# Mutating a minibinder against ATP synthase subunit delta

Target, ATP synthase subunit delta from Oscillospiraceae (possibly one domain of it): MIFYPEEVCGRVLFELSPKAESVKASRELFESCDELRDALASPAVEIKEKEKVIDRLFPEDMRNFLKVMCQWGHMDKISDIFDAYDEEVLKSKNILKAELYCVCPPEKAQTDKIKETLKKKYGVSDVLLEVNTDEALMGGYRLEVNGVEYDKSVQGMIKALQNRISGR

Starting binder, 71 residues: PNKKMRSMMIYYRIVQLLASQELNPAEQKIYDAMVALLEEDLANGGEPEEDVSDLDDDRPAVKAMKREMGQ

Computed backbone of the complex, before any changes:
């Protein structure tokens, strides 16, 4: 049995070019019932029976891929595989994903300004900005882009001061 | 119990779980599919079916996976 990383499986799904609504429908089925994913991942269920489930529930353009994921024992990672597929879609559209952490949700004007700044800085067509609240920041914000962190939070400043005091 | 029986017991557990709650459309599809598979097994007398694997190296997903890994 060959084990492939979920990033590879997600890229393969993207290359197979299923309809976007088919991927969305498939993800929704798995999100609606954890027991469905568990059954399709379980060695106690015959592969032939897993394939019958796939044929009855999933869109036609997803069936072959999902059957292979079942046979190679990758169904336990199916959520990560769909996440990797989503990343390939974003790359194909030149969309930058960014995560903003703040104590209070910012106004639309503030998020729009952040998006425009990021579009110019990274030369991308659009920005998908996810806003999360995190009271532990105590103030300011933290922005994460492409694995790079821009931490302007009060929590970050306190931690930096603590590290200096402890003998740095 | 044989492998097919274990599969049907797992599907029956899913039906029992879903039957205990109000179902949204996605859950309803899952419920209906599991019931249909259980009914097919009953109509077939619960006999084990011949094990036929249709996964091979010619499937598009298999070829694409090998290409991505340089195989």
């Amino acid at each position: 049995m060959i084990f492939y990383p979920e990033e590879v499986c997600g890229r393969v799904l993207f290359e197979l070019s299923p309809k976007a609504e088919s991927v969305k429908a498939s993800r929704e089925l798995f999100e609606s019932c954890d027991e469905l994913r568990d059954a399709l991942a379980s060695p106690a269920v015959e592969i032939k029976e897993k394939e019958k489930v796939i044929d009855r529930l999933f869109p036609e353009d997803m069936r072959n891929f999902l059957k292979v994921m079942c046979q190679w024992g990758h169904m336990d990672k199916i959520s990560d595989i769909f996440d990797a597929y989503d990343e390939e879609v974003l790359k194909s559209k030149n969309i930058l994903k960014a995560e903003l952490y703040c104590v209070c949700p910012p106004e639309k004007a503030q998020t729009d300004k952040i998006k425009e700044t990021l579009k110019k800085k990274y030369g991308v067509s659009d920005v998908l900005l996810e806003v999360n609240t995190d009271e532990a920041l105590m103030g300011g914000y933290r922005l994460e882009v492409n694995g790079v962190e821009y931490d302007k939070s009060v929590q970050g400043m306190i931690k930096a001061l603590q590290n200096r005091i402890s003998g740095r | 119990p044989n492998k097919k029986m274990r599969s049907m017991m797992i599907y029956y557990r899913i039906v029992q779980l879903l039957a205990s709650q109000e179902l949204n459309p996605a859950e309803q599809k899952i419920y209906d599919a599991m019931v249909a598979l259980l009914e097919e097994d009953l109509a077939n007398g619960g006999e084990p079916e011949e094990d036929v694997s249709d996964l091979d190296d010619d499937r598009p997903a298999v070829k694409a996976m090998k290409r991505e890994m340089g195989q």

The binder has three helices. The first two cover a site where target residues L29, L36, V45, V53 and L57 offer nonpolar surface among charged neighbours such as E35, E49 and R56. A long binder loop passes target K48 and E51, and the third helix lies against target V8, V12, V68 and W72.

All structures here are computational predictions, and every outcome comes from scoring the modelled interface rather than from a measurement. Each variant is made from the best design so far and compared with it.

## A26W

Binder A26, in helix 2, only grazes target E28, L29 and S32. What happens when it becomes tryptophan?

The variant ranks far worse than the start, and no reliable bound arrangement is predicted. Light contact need not mean spare room: the gap probably fits a methyl group but not an indole ring.

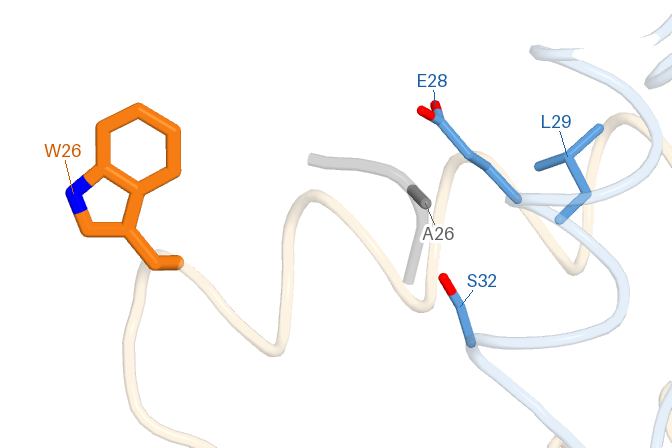
A26W overlaid on the earlier pose, with the old side chain gray, the new one orange, and target E28, L29 and S32 blue. Each close-up shows one of several predicted models, with close polar atoms joined by dashes; the text goes by what most predictions agree on, which may be fewer bonds.

## L37W

Further along helix 2, L37 rests against target K52, V53 and R56. How does a larger hydrophobic residue, tryptophan, fare here?

Predicted binding is much weaker, and the binder's placement becomes uncertain. Leucine seems to fit between the valine and the carbon stems of the two basic residues, where tryptophan may be too bulky.

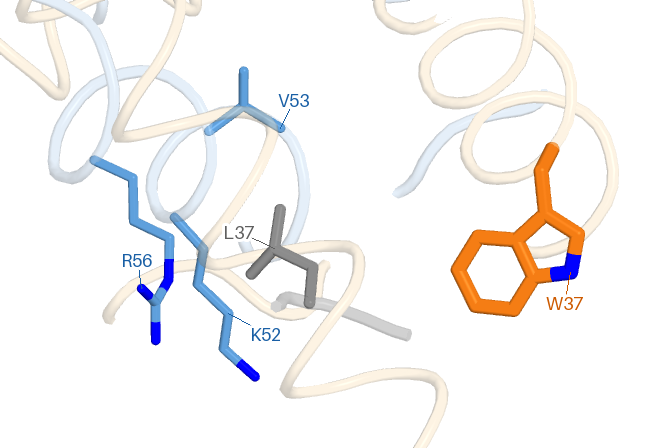
L37W overlaid on the earlier pose, beside target K52, V53 and R56.

## E50H

In the binder's loop, E50 hydrogen-bonds through its backbone to target K48. Does a change to histidine matter?

The variant scores below the start, without a dependable model of the complex. Histidine has the same backbone atoms to offer, so that contact does not explain the loss.

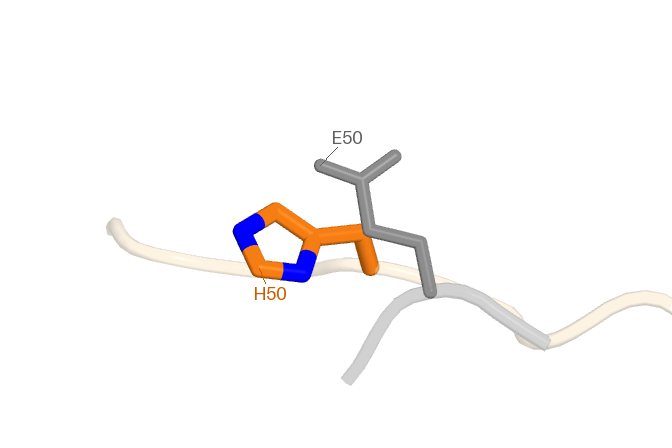
E50H, with no target residue near enough to be drawn.

## M65R

M65, in binder helix 3, nestles among target Y4, C9, V12 and W72. What does arginine do in its place?

It brings a predicted loss, so the start remains the best design so far. No clear binding position emerges. Both side chains are long and flexible, but arginine's charge is probably costly in these largely nonpolar surroundings.

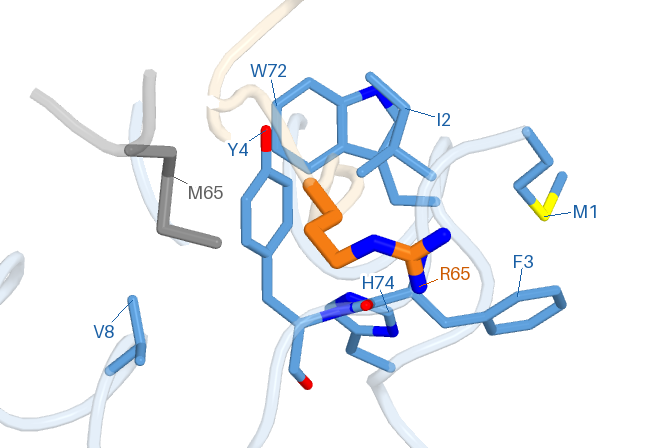
M65R overlaid on the earlier pose, with target residues including Y4, V8, W72 and H74.

## R59D

Binder loop residue R59 forms a salt bridge with target E51. What follows when aspartate reverses its charge?

The result is a large predicted gain, and R59D is carried forward. D59 touches target N64 and hydrogen-bonds to it. Elsewhere, binder A33 gains contact with target R56, and binder D51 meets target E46 despite their like charges. Binder L55 leaves target Q71, and binder A61 leaves target F65 and V68.

A short acid may suit the neighbourhood of target N64 and the positive K67, letting the loop settle differently. The gain could owe as much to that rearrangement as to the new hydrogen bond.

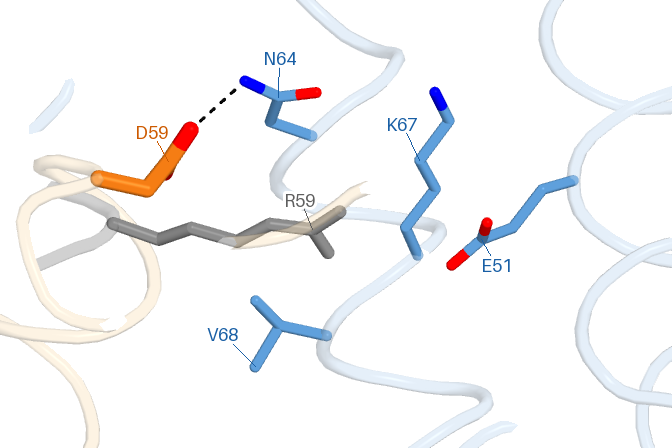
R59D with target E51, N64, K67 and V68.

## L55F

With R59D in place, binder loop residue L55 lies against target N64, K67 and V68. How does phenylalanine compare?

It scores far below the best design so far. F55 keeps target K67 and V68 but loses N64, while binder A33, S53 and D54 lose packing against target R56, I47 and E51, respectively. The broad ring probably nudges the loop out of position.

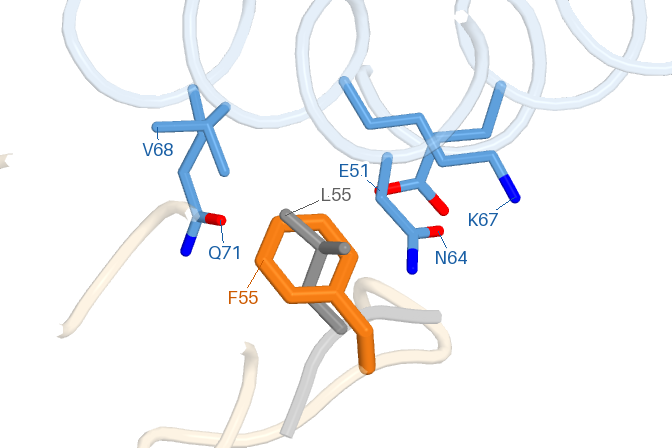
L55F with target E51, N64, K67, V68 and Q71.

## D51L

Binder D51, in the loop, hydrogen-bonds to the backbone of target I47 and K48 and touches the similarly charged target E46. What is the net effect of leucine?

Predicted binding is about the same, and the mutation is not kept. L51 still touches target E46, but the hydrogen bonds go, as does the contact of binder S53 with target I47. Relief of charge repulsion may offset those losses.

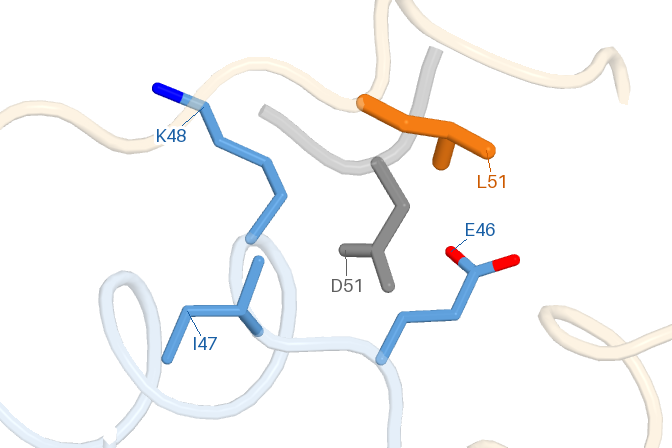
D51L with target E46, I47 and K48.

## I30W

I30, in binder helix 2, sits among target L29, L36 and L57. How does this leucine cluster respond to tryptophan?

The predicted loss is large, and the binder cannot be placed with confidence. Isoleucine probably fills the hollow already, so extra bulk would push the helix away.

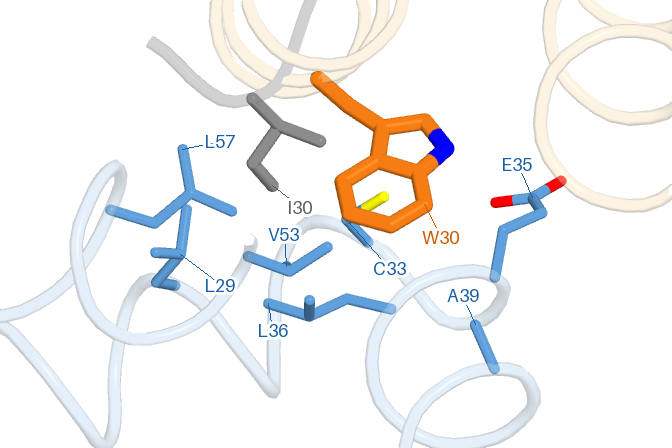
I30W with target residues including L29, C33, L36 and L57.

## L55D

Binder L55 contacts target N64, V68 and the positively charged K67. What if it becomes aspartate?

This variant ranks far worse and yields no trustworthy bound structure. Aspartate could in principle pair with the lysine, but it likely cannot replace leucine's nonpolar packing.

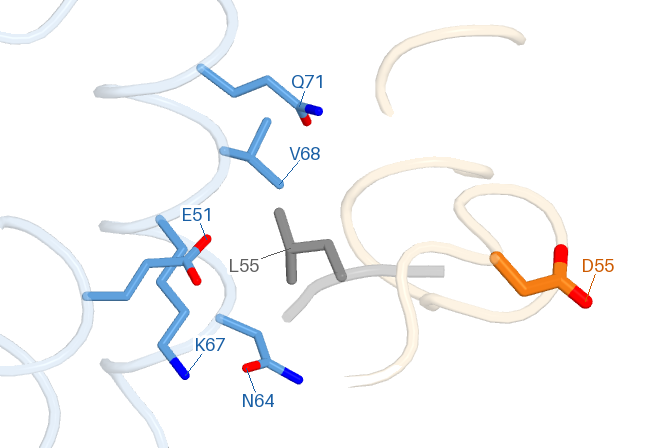
L55D overlaid on the earlier pose, near target E51, N64, K67, V68 and Q71.

## L37E

Binder L37 touches two basic target residues, K52 and R56, as well as V53. How does glutamate do between them?

Predicted binding is far weaker, with no well-defined complex. Glutamate would probably have to shed water against the valine. Together with L37W, this suggests that both size and nonpolar character matter here.

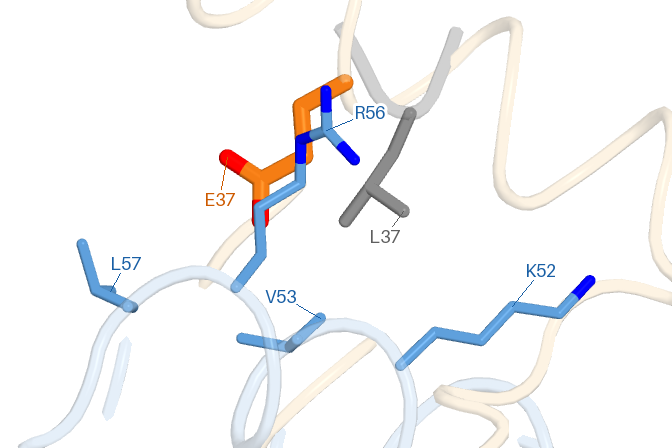
L37E overlaid on the earlier pose, beside target K52, V53, R56 and L57.

## S53M

In the binder's loop, S53 touches target I47 and hydrogen-bonds to target E51. What comes of exchanging it for methionine?

A large predicted loss follows. M53 reaches target I47, E51 and K67, but the hydrogen bond is gone, and neighbouring binder D54 loses its packing on target E51 and its salt bridge to target K67. The new packing seems a poor trade for that polar network.

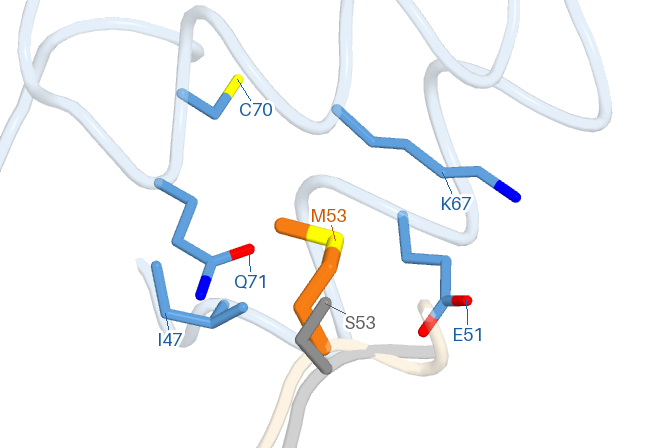
S53M with target I47, E51, K67, C70 and Q71.

## S53N

Asparagine can donate a hydrogen bond, as binder S53 does to target E51. How does this more conservative mutation rank?

It ranks far worse. N53 makes no lasting contact with the target, and binder D51 loses its hold on target E46, I47 and K48. Both replacements are larger than serine, which suggests that the loop depends on a small hydroxyl side chain here.

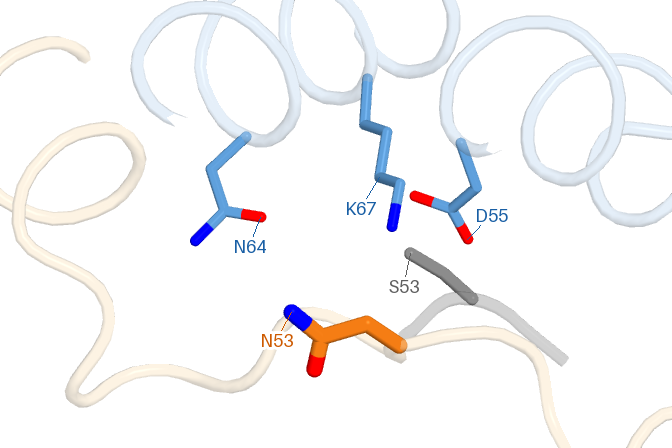
S53N with the old binder overlaid on the new pose, near target D55, N64 and K67.

## D51M

Binder D51 still lies against target E46 and bonds to the backbone of target I47 and K48. Where does methionine place the design?

It scores below the best design so far. M51 only brushes target E46 and I47. Leucine also gave up the charge and hydrogen bonds but kept its packing, which may be why it held level and methionine does not.

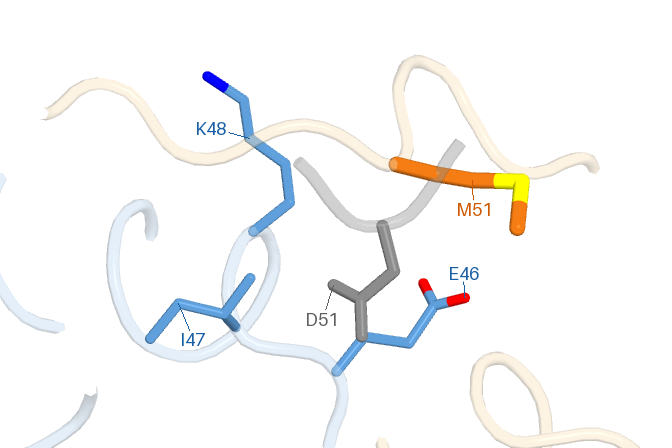
D51M with target E46, I47 and K48.

## E68L

E68, in binder helix 3, touches target V8, R11 and V12, forming a salt bridge with R11 close to the acidic target E15. What does leucine change?

The ranking hardly moves, and E68 stays. L68 contacts target R11 and V12, while binder R13 gains a salt bridge to target E35. Losing an attraction and a repulsion together may roughly balance out.

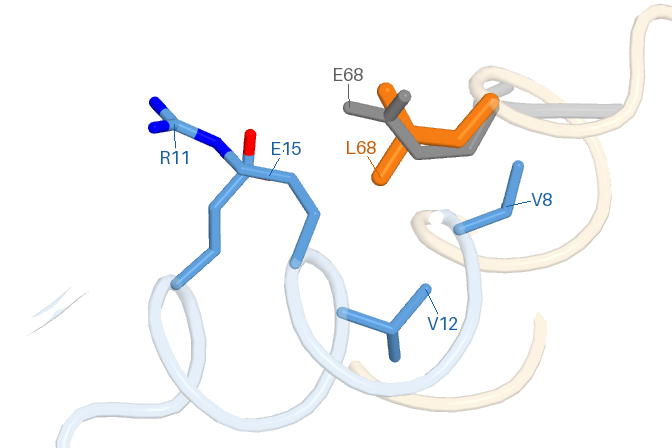
E68L with target V8, R11, V12 and E15.

## D54V

Binder loop residue D54 forms a salt bridge with target K67 and a backbone hydrogen bond to target E51, with its charge near target E51 and D55. How does valine fare?

It scores about level and is not adopted. V54 retains the backbone bond and rests against target K67. The lost salt bridge is plausibly repaid by reduced repulsion.

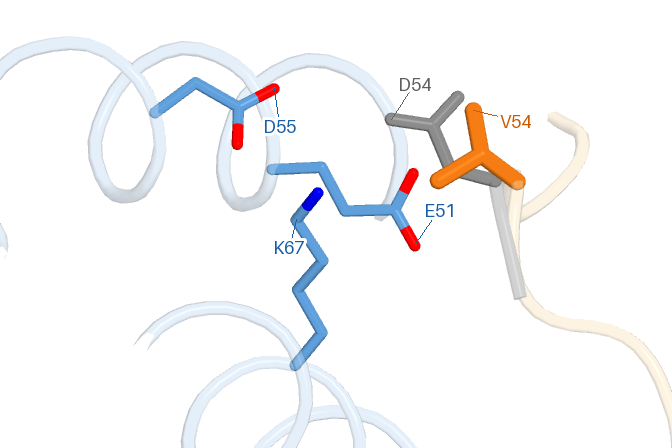
D54V with target E51, D55 and K67.

## L17K

L17, in binder helix 1, leans on target E35. What is the effect of placing lysine beside that acid?

Predicted binding is essentially unchanged, so L17 remains. K17 keeps the contact and adds a salt bridge to target E35. Such pairs often contribute little when water competes for both charges, which may be the case here.

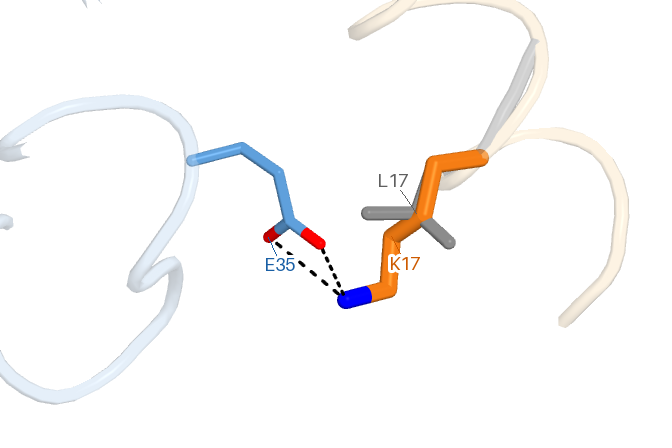
L17K with target E35.

## L55R

Binder L55 meets target N64, K67 and V68. What happens with the longer, positive arginine?

The variant scores far below the best design so far. R55 has no stable target contact, and binder A33 and D51 lose contacts too, although binder M65 and M69 gain some around target Y4. Repulsion from target K67 may contribute, but the aromatic, acidic and basic replacements together point to a need for leucine's shape and nonpolar surface.

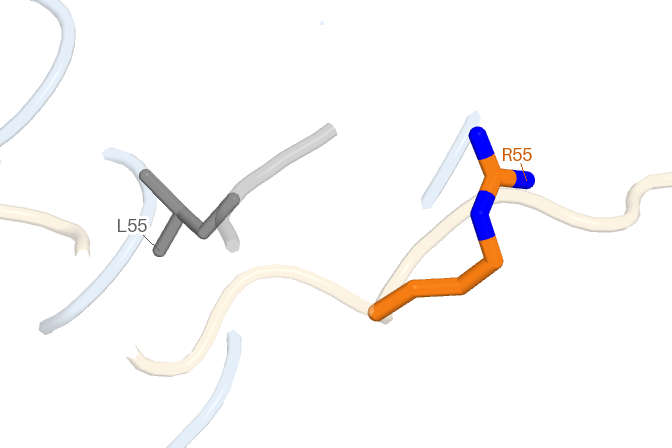
L55R with the old binder overlaid on the new pose and no target residue near enough to be drawn.

## Y11D

Y11, in binder helix 1, lies against target E49 and V53 and hydrogen-bonds to that glutamate, including its backbone. How does aspartate compare?

Predicted binding is much weaker, and the bound position is unresolved. Aspartate is probably too short to replace the ring and its hydroxyl, and it would bring a negative charge toward target E49.

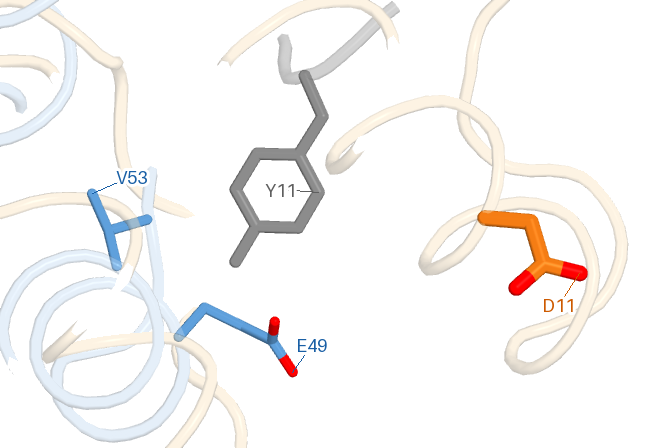
Y11D overlaid on the earlier pose, beside target E49 and V53.

## E27Q

E27, in binder helix 2, makes only glancing contact with target S32. What happens when its acid becomes the amide of glutamine?

This gives a predicted gain, and E27Q is carried forward. Q27 settles against target S32 and hydrogen-bonds to its backbone. The likely reason is that an amide can donate a hydrogen bond to a backbone carbonyl, which a charged carboxylate cannot.

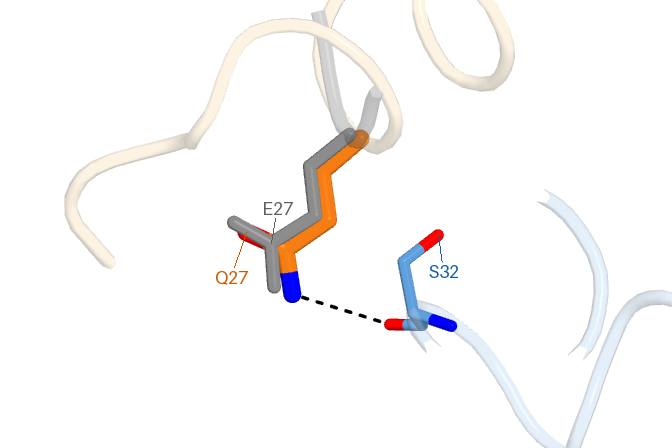
E27Q with target S32.

## What this target wants from a binder

The best design overall is E27Q/R59D, which ranks far better than the start and has a confidently predicted interface.

Its sequence: PNKKMRSMMIYYRIVQLLASQELNPAQQKIYDAMVALLEEDLANGGEPEEDVSDLDDDDPAVKAMKREMGQ

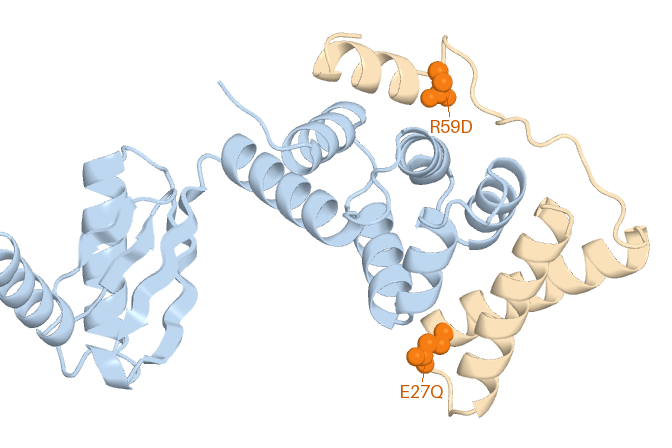
The whole E27Q/R59D complex, with the target pale blue, the binder pale orange and the mutated side chains as orange spheres.

The predictions favor medium-sized aliphatic side chains at three binder positions: I30 in the target's leucine cluster, L37 against target V53, and L55 beside target V68. They also favor tyrosine over aspartate at binder position 11, and methionine over arginine at position 65, near target W72.

Among polar contacts, they favor well-placed hydrogen bonds: a small serine at binder position 53 for target E51, aspartate at 59 for target N64, and glutamine at 27 for the backbone of target S32. Binder positions 17, 54 and 68 each accept the one replacement tried, without a predicted gain, while position 51 tolerates leucine better than methionine.

The predictions weigh against tryptophan at binder positions 26, 30 and 37, extra bulk at 53 and 55, histidine at 50, and charges in place of Y11, L37, L55 or M65. Salt bridges alone are a poor guide on this surface, where fit and the seating of the loop appear to matter more.